Substitutions in a minibinder against a Chloracidobacterium ATPase domain protein

The target is a histidine kinase/HSP90-like ATPase domain-containing protein from Chloracidobacterium.

Target sequence: MMAEDLFRLYQDMSQRKIWLAFKGAISQDVLVELGTLLKNKSVFDRKVKRVFAVFIEMTQNILHYSAETEAIPFGGNGAAHPVGVGVVVVSESADDYSVSAGNVVTADQMVYLREQCERIHGLDADQLKQYYDERLKAGQSLAGSKGAGLGLIDIARKADFPLDYEIRPIVDGRAFFVLTARIAKTLPS

Starting binder sequence: SELIEVLERIAERHPAYAASAEALIEAAKRVEAAGSLSDGPALPAPDGLLQLHFAKRGDDFFVTVIINFDGGMTPEESRELLRSMNKFIEEYR

Co-folded model of the target and the binder:
Amino acid sequence: MMAEDLFRLYQDMSQRKIWLAFKGAISQDVLVELGTLLKNKSVFDRKVKRVFAVFIEMTQNILHYSAETEAIPFGGNGAAHPVGVGVVVVSESADDYSVSAGNVVTADQMVYLREQCERIHGLDADQLKQYYDERLKAGQSLAGSKGAGLGLIDIARKADFPLDYEIRPIVDGRAFFVLTARIAKTLPS
Amino acid sequence: SELIEVLERIAERHPAYAASAEALIEAAKRVEAAGSLSDGPALPAPDGLLQLHFAKRGDDFFVTVIINFDGGMTPEESRELLRSMNKFIEEYR
């Protein structure tokens, strides 16, 4: 246990460069500034453009759906509205780019997210597109809007590997949801 | 610079960030004196409520921003901080 933990730390320290790590409340204005920080990388690489797109989707999911919120003033009238709190990390290794995001979710969200992540797991590009179209139609009938699951499908379509996720129960019946998308630097040979 | 001014305001309004902000101000002043980020020190990663790390290594930039809102920083203050960071990086890169 302890030796394995140290070995993993050694590998992480040697192998990954962190481009951006942020923990805090994700307002739309904060999301814009974080995106500007990421644009300090070159934009000629098509894979880097996909990293940026995944980052945007994951941070928007935090903004809209995190069960942990902060109130911010809306307009000049002193009213406040909640924005989601979470963590996002964009990193690079020798072989891939990684975007990871985490936020607190309710028990109902936990059930839904587990179902969607398992449903998406292993789908190829055509199957993901078909599933997206099906969910779009269903979301119109269920919520009168696009569902939160559409963002997950879009992230999966941009990743080069199956999405990795973790749902960790916490003390108040809620959970911490972590999603990781990896994008290969080169085509697999 | 605007980054130093924002950090000073955050430290004044929110004592919990004061130690982190003071370290960051000193690092920013060293970059200003050097005239570029290429030779600036890495920002500290203290066990504080505010961690801001940026470093240049060749053509690569590495940026870490950790804001713990337990210290009382508002989302608007975090937006101001991030915007001032973007301006600082652009000016000294």

All structures here are computed, so every effect on binding is a prediction rather than a measurement.

The first trial makes F62->A in the binder's second strand, where the phenylalanine rests against target K17. The substitution leaves the predicted stability of the complex about unchanged, and the starting design remains the current lead. Alanine only grazes target K41, which suggests that the ring contributes little.

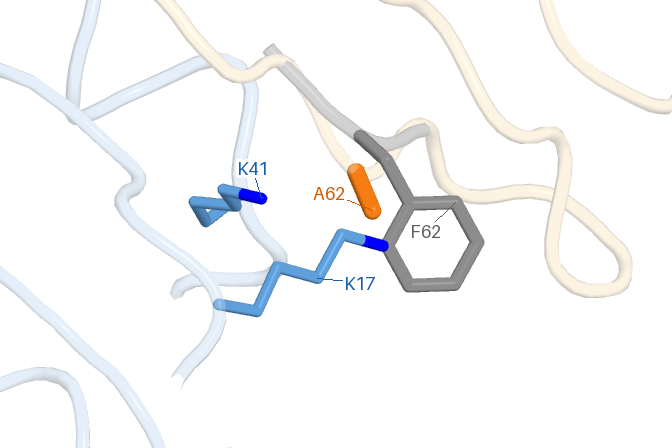
F62->A beside target K17 and K41, with the old side chain gray, the new one orange and target residues blue. The close-ups each come from a single predicted structure, whose polar contacts are dashed; a bond that most other predictions lack is treated as absent in the text.

The second trial, N86->D, alters a residue of the binder's third helix that hydrogen-bonds to the side chain and backbone of target E33 and touches T36 and L37. Taken on its own, it appears to disfavor predicted binding strongly. No reliable bound arrangement emerges. Aspartate lacks the amide's hydrogen-bond donor, and its charge probably repels E33.

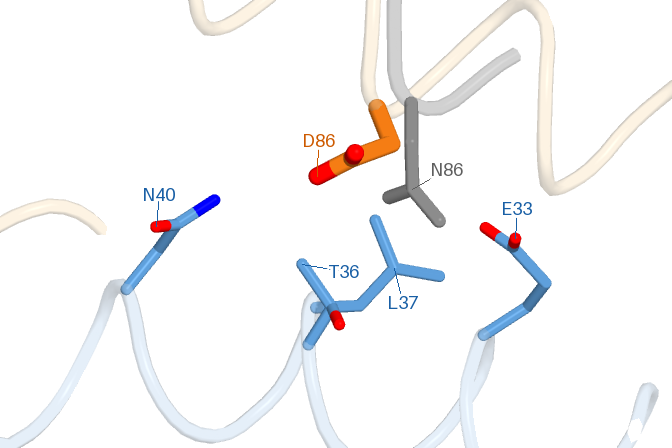
N86->D with target E33, T36, L37 and N40.

One helical turn away, L82->D replaces a leucine lying against target E33 and L34. With this substitution, the modeled complex seems far more loosely bound. The binder cannot be placed with confidence, plausibly because a carboxylate is costly to bury beside a leucine and a glutamate.

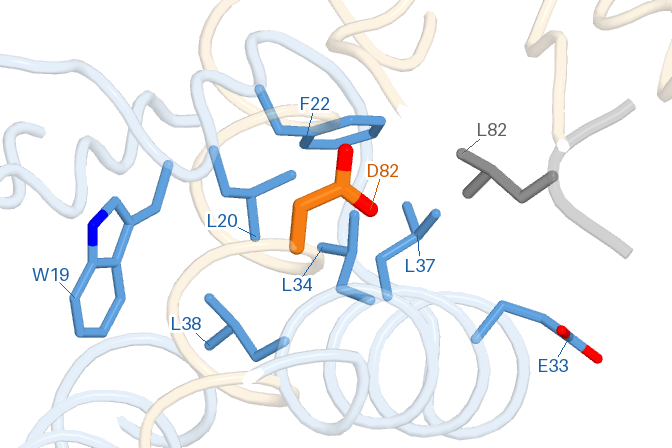
L82->D overlaid on the earlier pose, among target residues including F22, E33, L34 and L37.

The fourth trial is V65->S + S78->N. Binder V65 pairs its backbone with target A21 and F22, while S78, in the third helix, brushes target V30. Predicted binding deteriorates sharply versus the current lead, and the pose becomes uncertain. Serine may weaken the pairing, since it favors strands less than valine does, but the two effects cannot be separated.

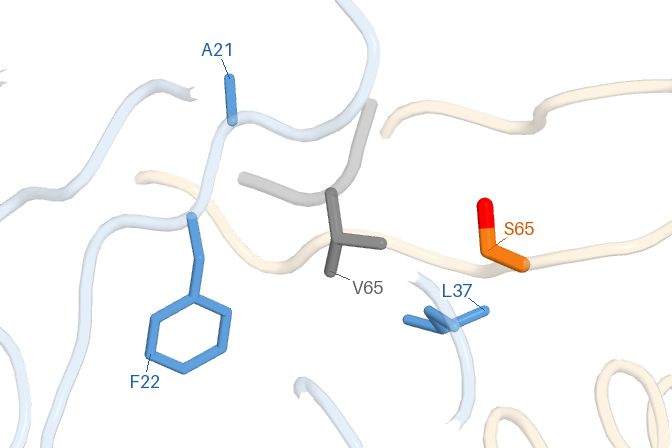
V65->S overlaid on the earlier pose, with target A21, F22 and L37.

N86->Y puts an aromatic ring in place of the amide that bonds to target E33. Computed affinity afterward stands far below that of the current lead. No dependable pose results, and tyrosine is probably too bulky to reproduce asparagine's close hydrogen bonds.

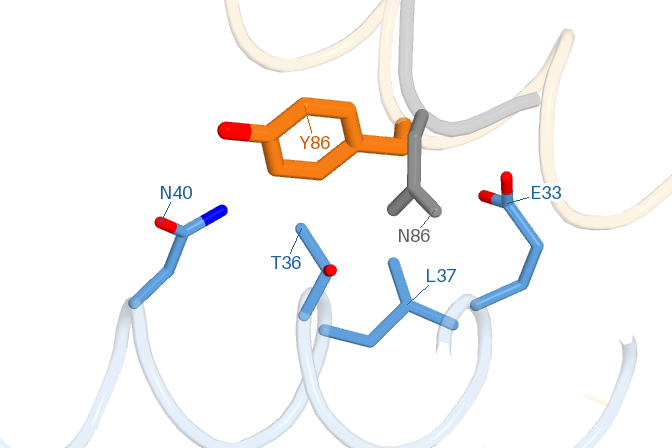
N86->Y with target E33, T36, L37 and N40.

D60->L + L82->V changes a binder strand residue with no stable target contact and shortens the leucine beside target E33 and L34. The outcome is a greatly destabilized model of the complex, without a trustworthy pose. Valine has less reach and suits helices less well, although the substitution at position 60 may share responsibility.

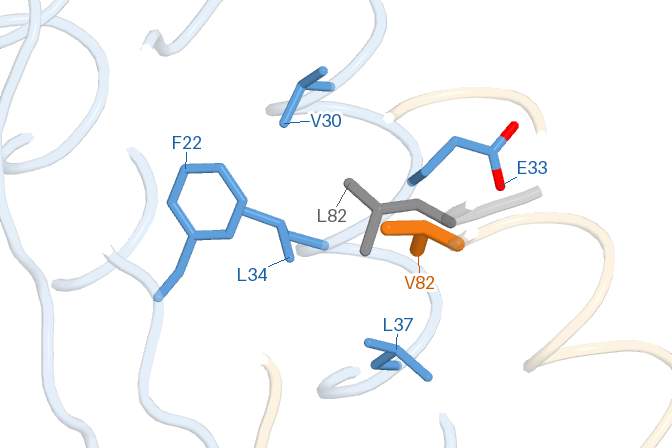
L82->V with target F22, V30, E33, L34 and L37.

The seventh trial, V63->F, enlarges a binder strand residue that touches target L37 and pairs with the backbone of W19 and L20. By itself, it appears to favor predicted binding strongly, and the variant becomes the current lead. The ring nestles against target W19, L37, L38 and K41, while binder V65 gains a backbone hydrogen bond to W19 and contact with L37. Phenylalanine likely fills a hydrophobic space between the target's strand and helix that valine cannot span.

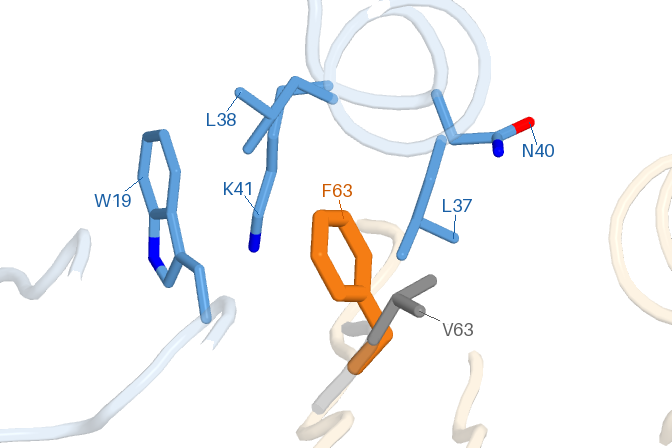
V63->F with target W19, L37, L38, N40 and K41.

On this new background, N86->T replaces the asparagine that bonds to target E33 and touches T36. With threonine, the computed complex seems much looser, and its geometry is unresolved. Polarity alone is apparently insufficient, as a short, branched side chain may miss the partners the amide reaches.

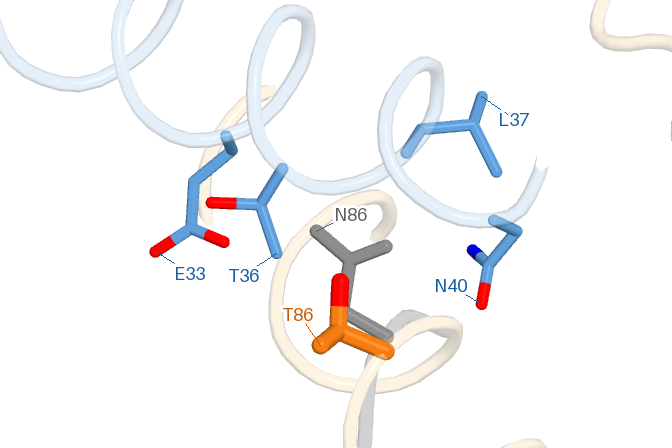
N86->T overlaid on the earlier pose, with target E33, T36, L37 and N40.

F62->D exchanges a ring that now only skims target K17 and K41 for a carboxylate. Predicted binding improves over the current lead, and the substitution is carried forward. Aspartate forms salt bridges with both lysines, and binder L82 gains contact with target V30. Since alanine makes little difference here in the starting design, the benefit probably comes from complementary charge more than from removing the ring.

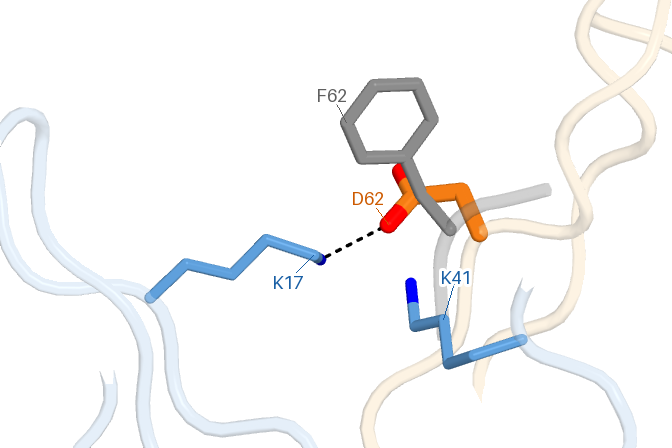
F62->D with target K17 and K41.

The tenth trial, F63->H, alters the ring seated against target W19, L37, L38 and K41. Expected affinity falls far below that of the current lead. Histidine hydrogen-bonds to the backbone of L37 and touches L37 and target N40, but loses the other three partners, and several contacts shift elsewhere. The new hydrogen bond seems a poor trade for hydrophobic packing.

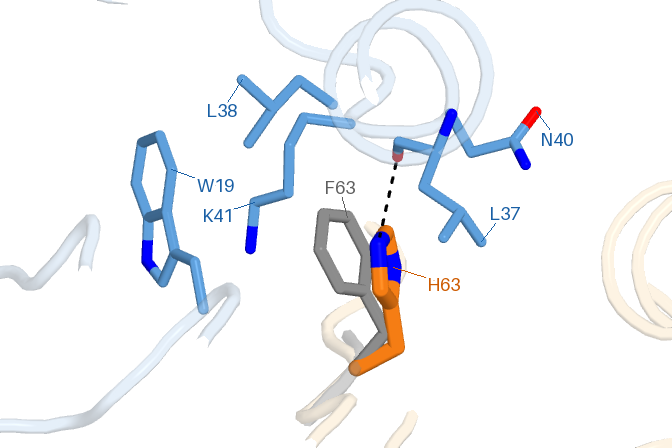
F63->H with target W19, L37, L38, N40 and K41.

D70->R reverses the charge of a binder loop residue that forms a salt bridge with target K23. The predicted outcome is a much less stable complex. Arginine finds no lasting partner, and binder N68 also loses contact with K23. The likely cause is that attraction to the lysine has turned into repulsion.

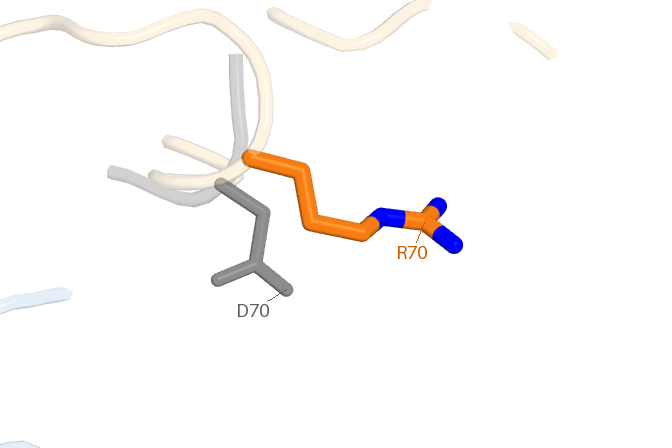
D70->R, with the old binder overlaid on the new pose.

F63->I + M85->L replaces both the ring against target W19, L37, L38 and K41 and a third-helix methionine against L37. Taken together, the pair appears to disfavor binding in the model. Leucine keeps the L37 contact, whereas isoleucine touches only target N40. This points to the missing ring, although neither substitution is tested alone.

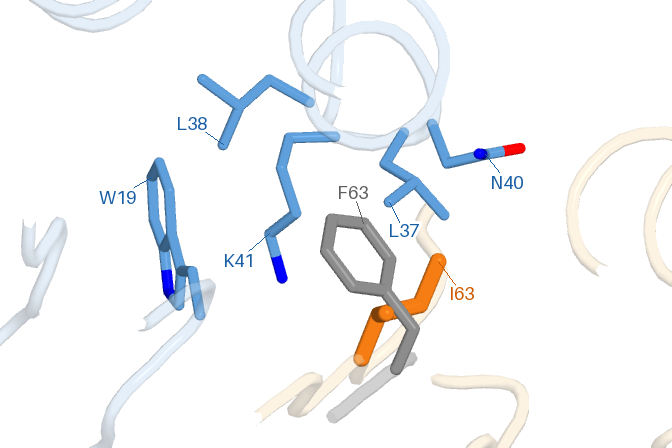
F63->I with target W19, L37, L38, N40 and K41.

I66->Y + L82->W enlarges a binder strand residue touching target A21 and the leucine now surrounded by target F22, V30, E33 and L34. With both, the modeled complex seems far more weakly held, and no credible placement is found. Tryptophan may overfill the leucine's site, but the tyrosine could also interfere.

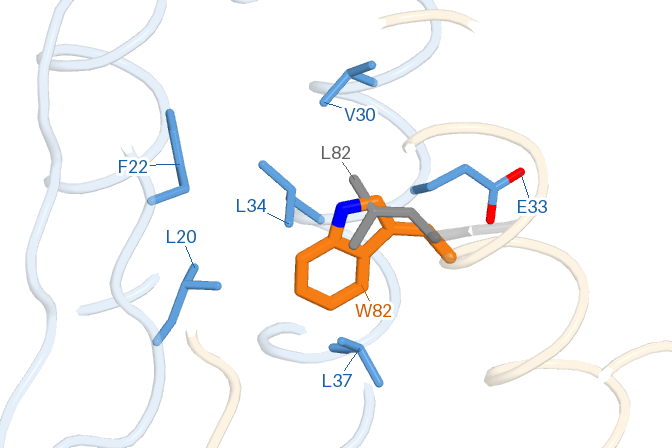
L82->W among target residues including F22, V30, E33 and L34.

The fourteenth trial is F69->A + M85->I. Binder F69, in a loop, lies along target F22 through A25 and shares a backbone hydrogen bond with K23, while binder M85 touches target L37. Computed binding improves, and this variant becomes the current lead. Alanine keeps only the backbone bond, and isoleucine scarcely reaches L37. Elsewhere, binder F63 gains contact with target N40, binder I66 meets target I18, and binder N86 bonds to the backbone of L37, while binder L82 loses target V30. The binder may be settling into a better fit, but neither substitution can be credited alone.

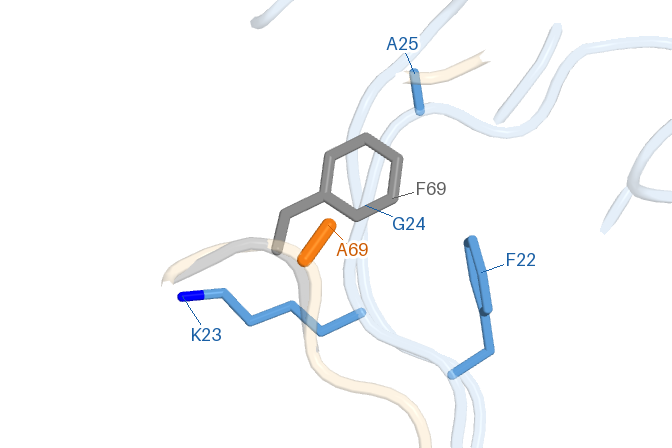
F69->A with target F22, K23, G24 and A25.

L82->F places a ring where leucine meets target F22, E33 and L34. Predicted affinity stands about level with that of the current lead, which is retained. Phenylalanine keeps those contacts and adds target L20, so the site seems to accept a somewhat larger hydrophobic group without rewarding it.

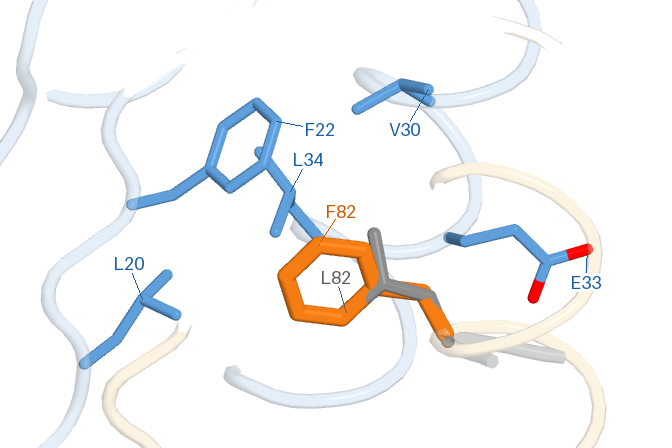
L82->F with target L20, F22, V30, E33 and L34.

I67->L changes a binder strand residue that pairs with the backbone of target A21 and K23 and leans on F22. The substitution leaves the computed stability essentially unchanged and is not adopted. Leucine makes the same contacts, presumably because backbone pairing depends little on which isomer is present.

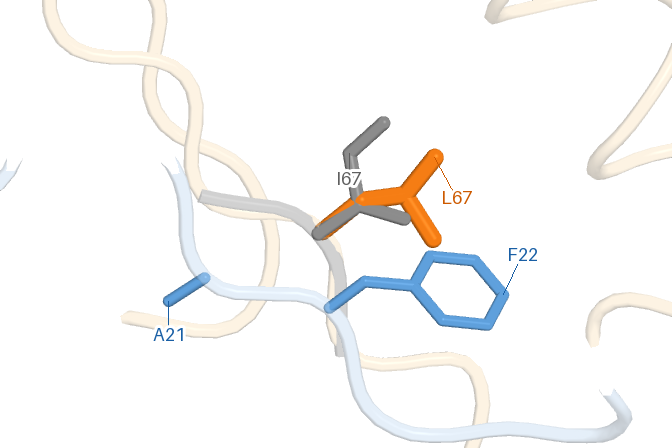
I67->L with target A21 and F22.

The best design of the series carries F62->D + V63->F + F69->A + M85->I. It has a confidently modeled interface and is predicted to bind far better than the start.

Final binder sequence: SELIEVLERIAERHPAYAASAEALIEAAKRVEAAGSLSDGPALPAPDGLLQLHFAKRGDDFDFTVIINADGGMTPEESRELLRSINKFIEEYR

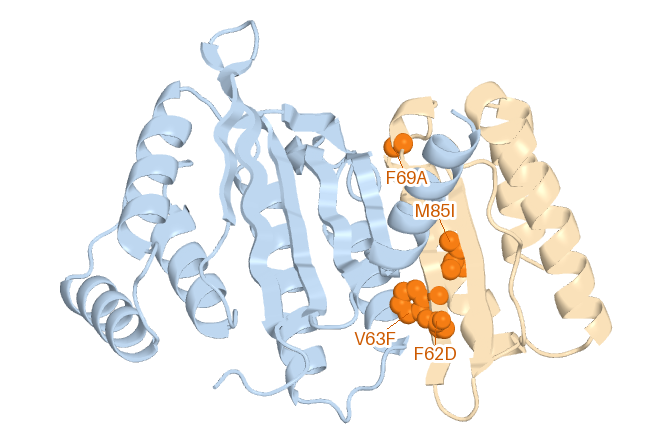
The final complex, with the target pale blue, the binder pale orange and side chains that differ from the start as orange spheres.

The predictions favor a binder that pairs its backbone at positions 65, 67 and 69 with the target strand from W19 to K23 and lays a helix against the target helix bearing E33 and L37. On the binder's strand, they favor phenylalanine at 63, between target W19 and L37, and accept isoleucine or leucine at 67. Aspartates at binder positions 62 and 70 complement target lysines, the first K17 and K41 and the second K23. On the binder's helix, they favor leucine or phenylalanine at 82 and asparagine at 86 to hydrogen-bond with target E33. Alanine at 69 and isoleucine at 85 are favored as a pair.

The predictions argue against valine or histidine at binder position 63, arginine at 70, aspartate at 82, and aspartate, tyrosine or threonine at 86. Isoleucine at 63, serine at 65, and valine or tryptophan at 82 are also suspect, though each appears only alongside another substitution.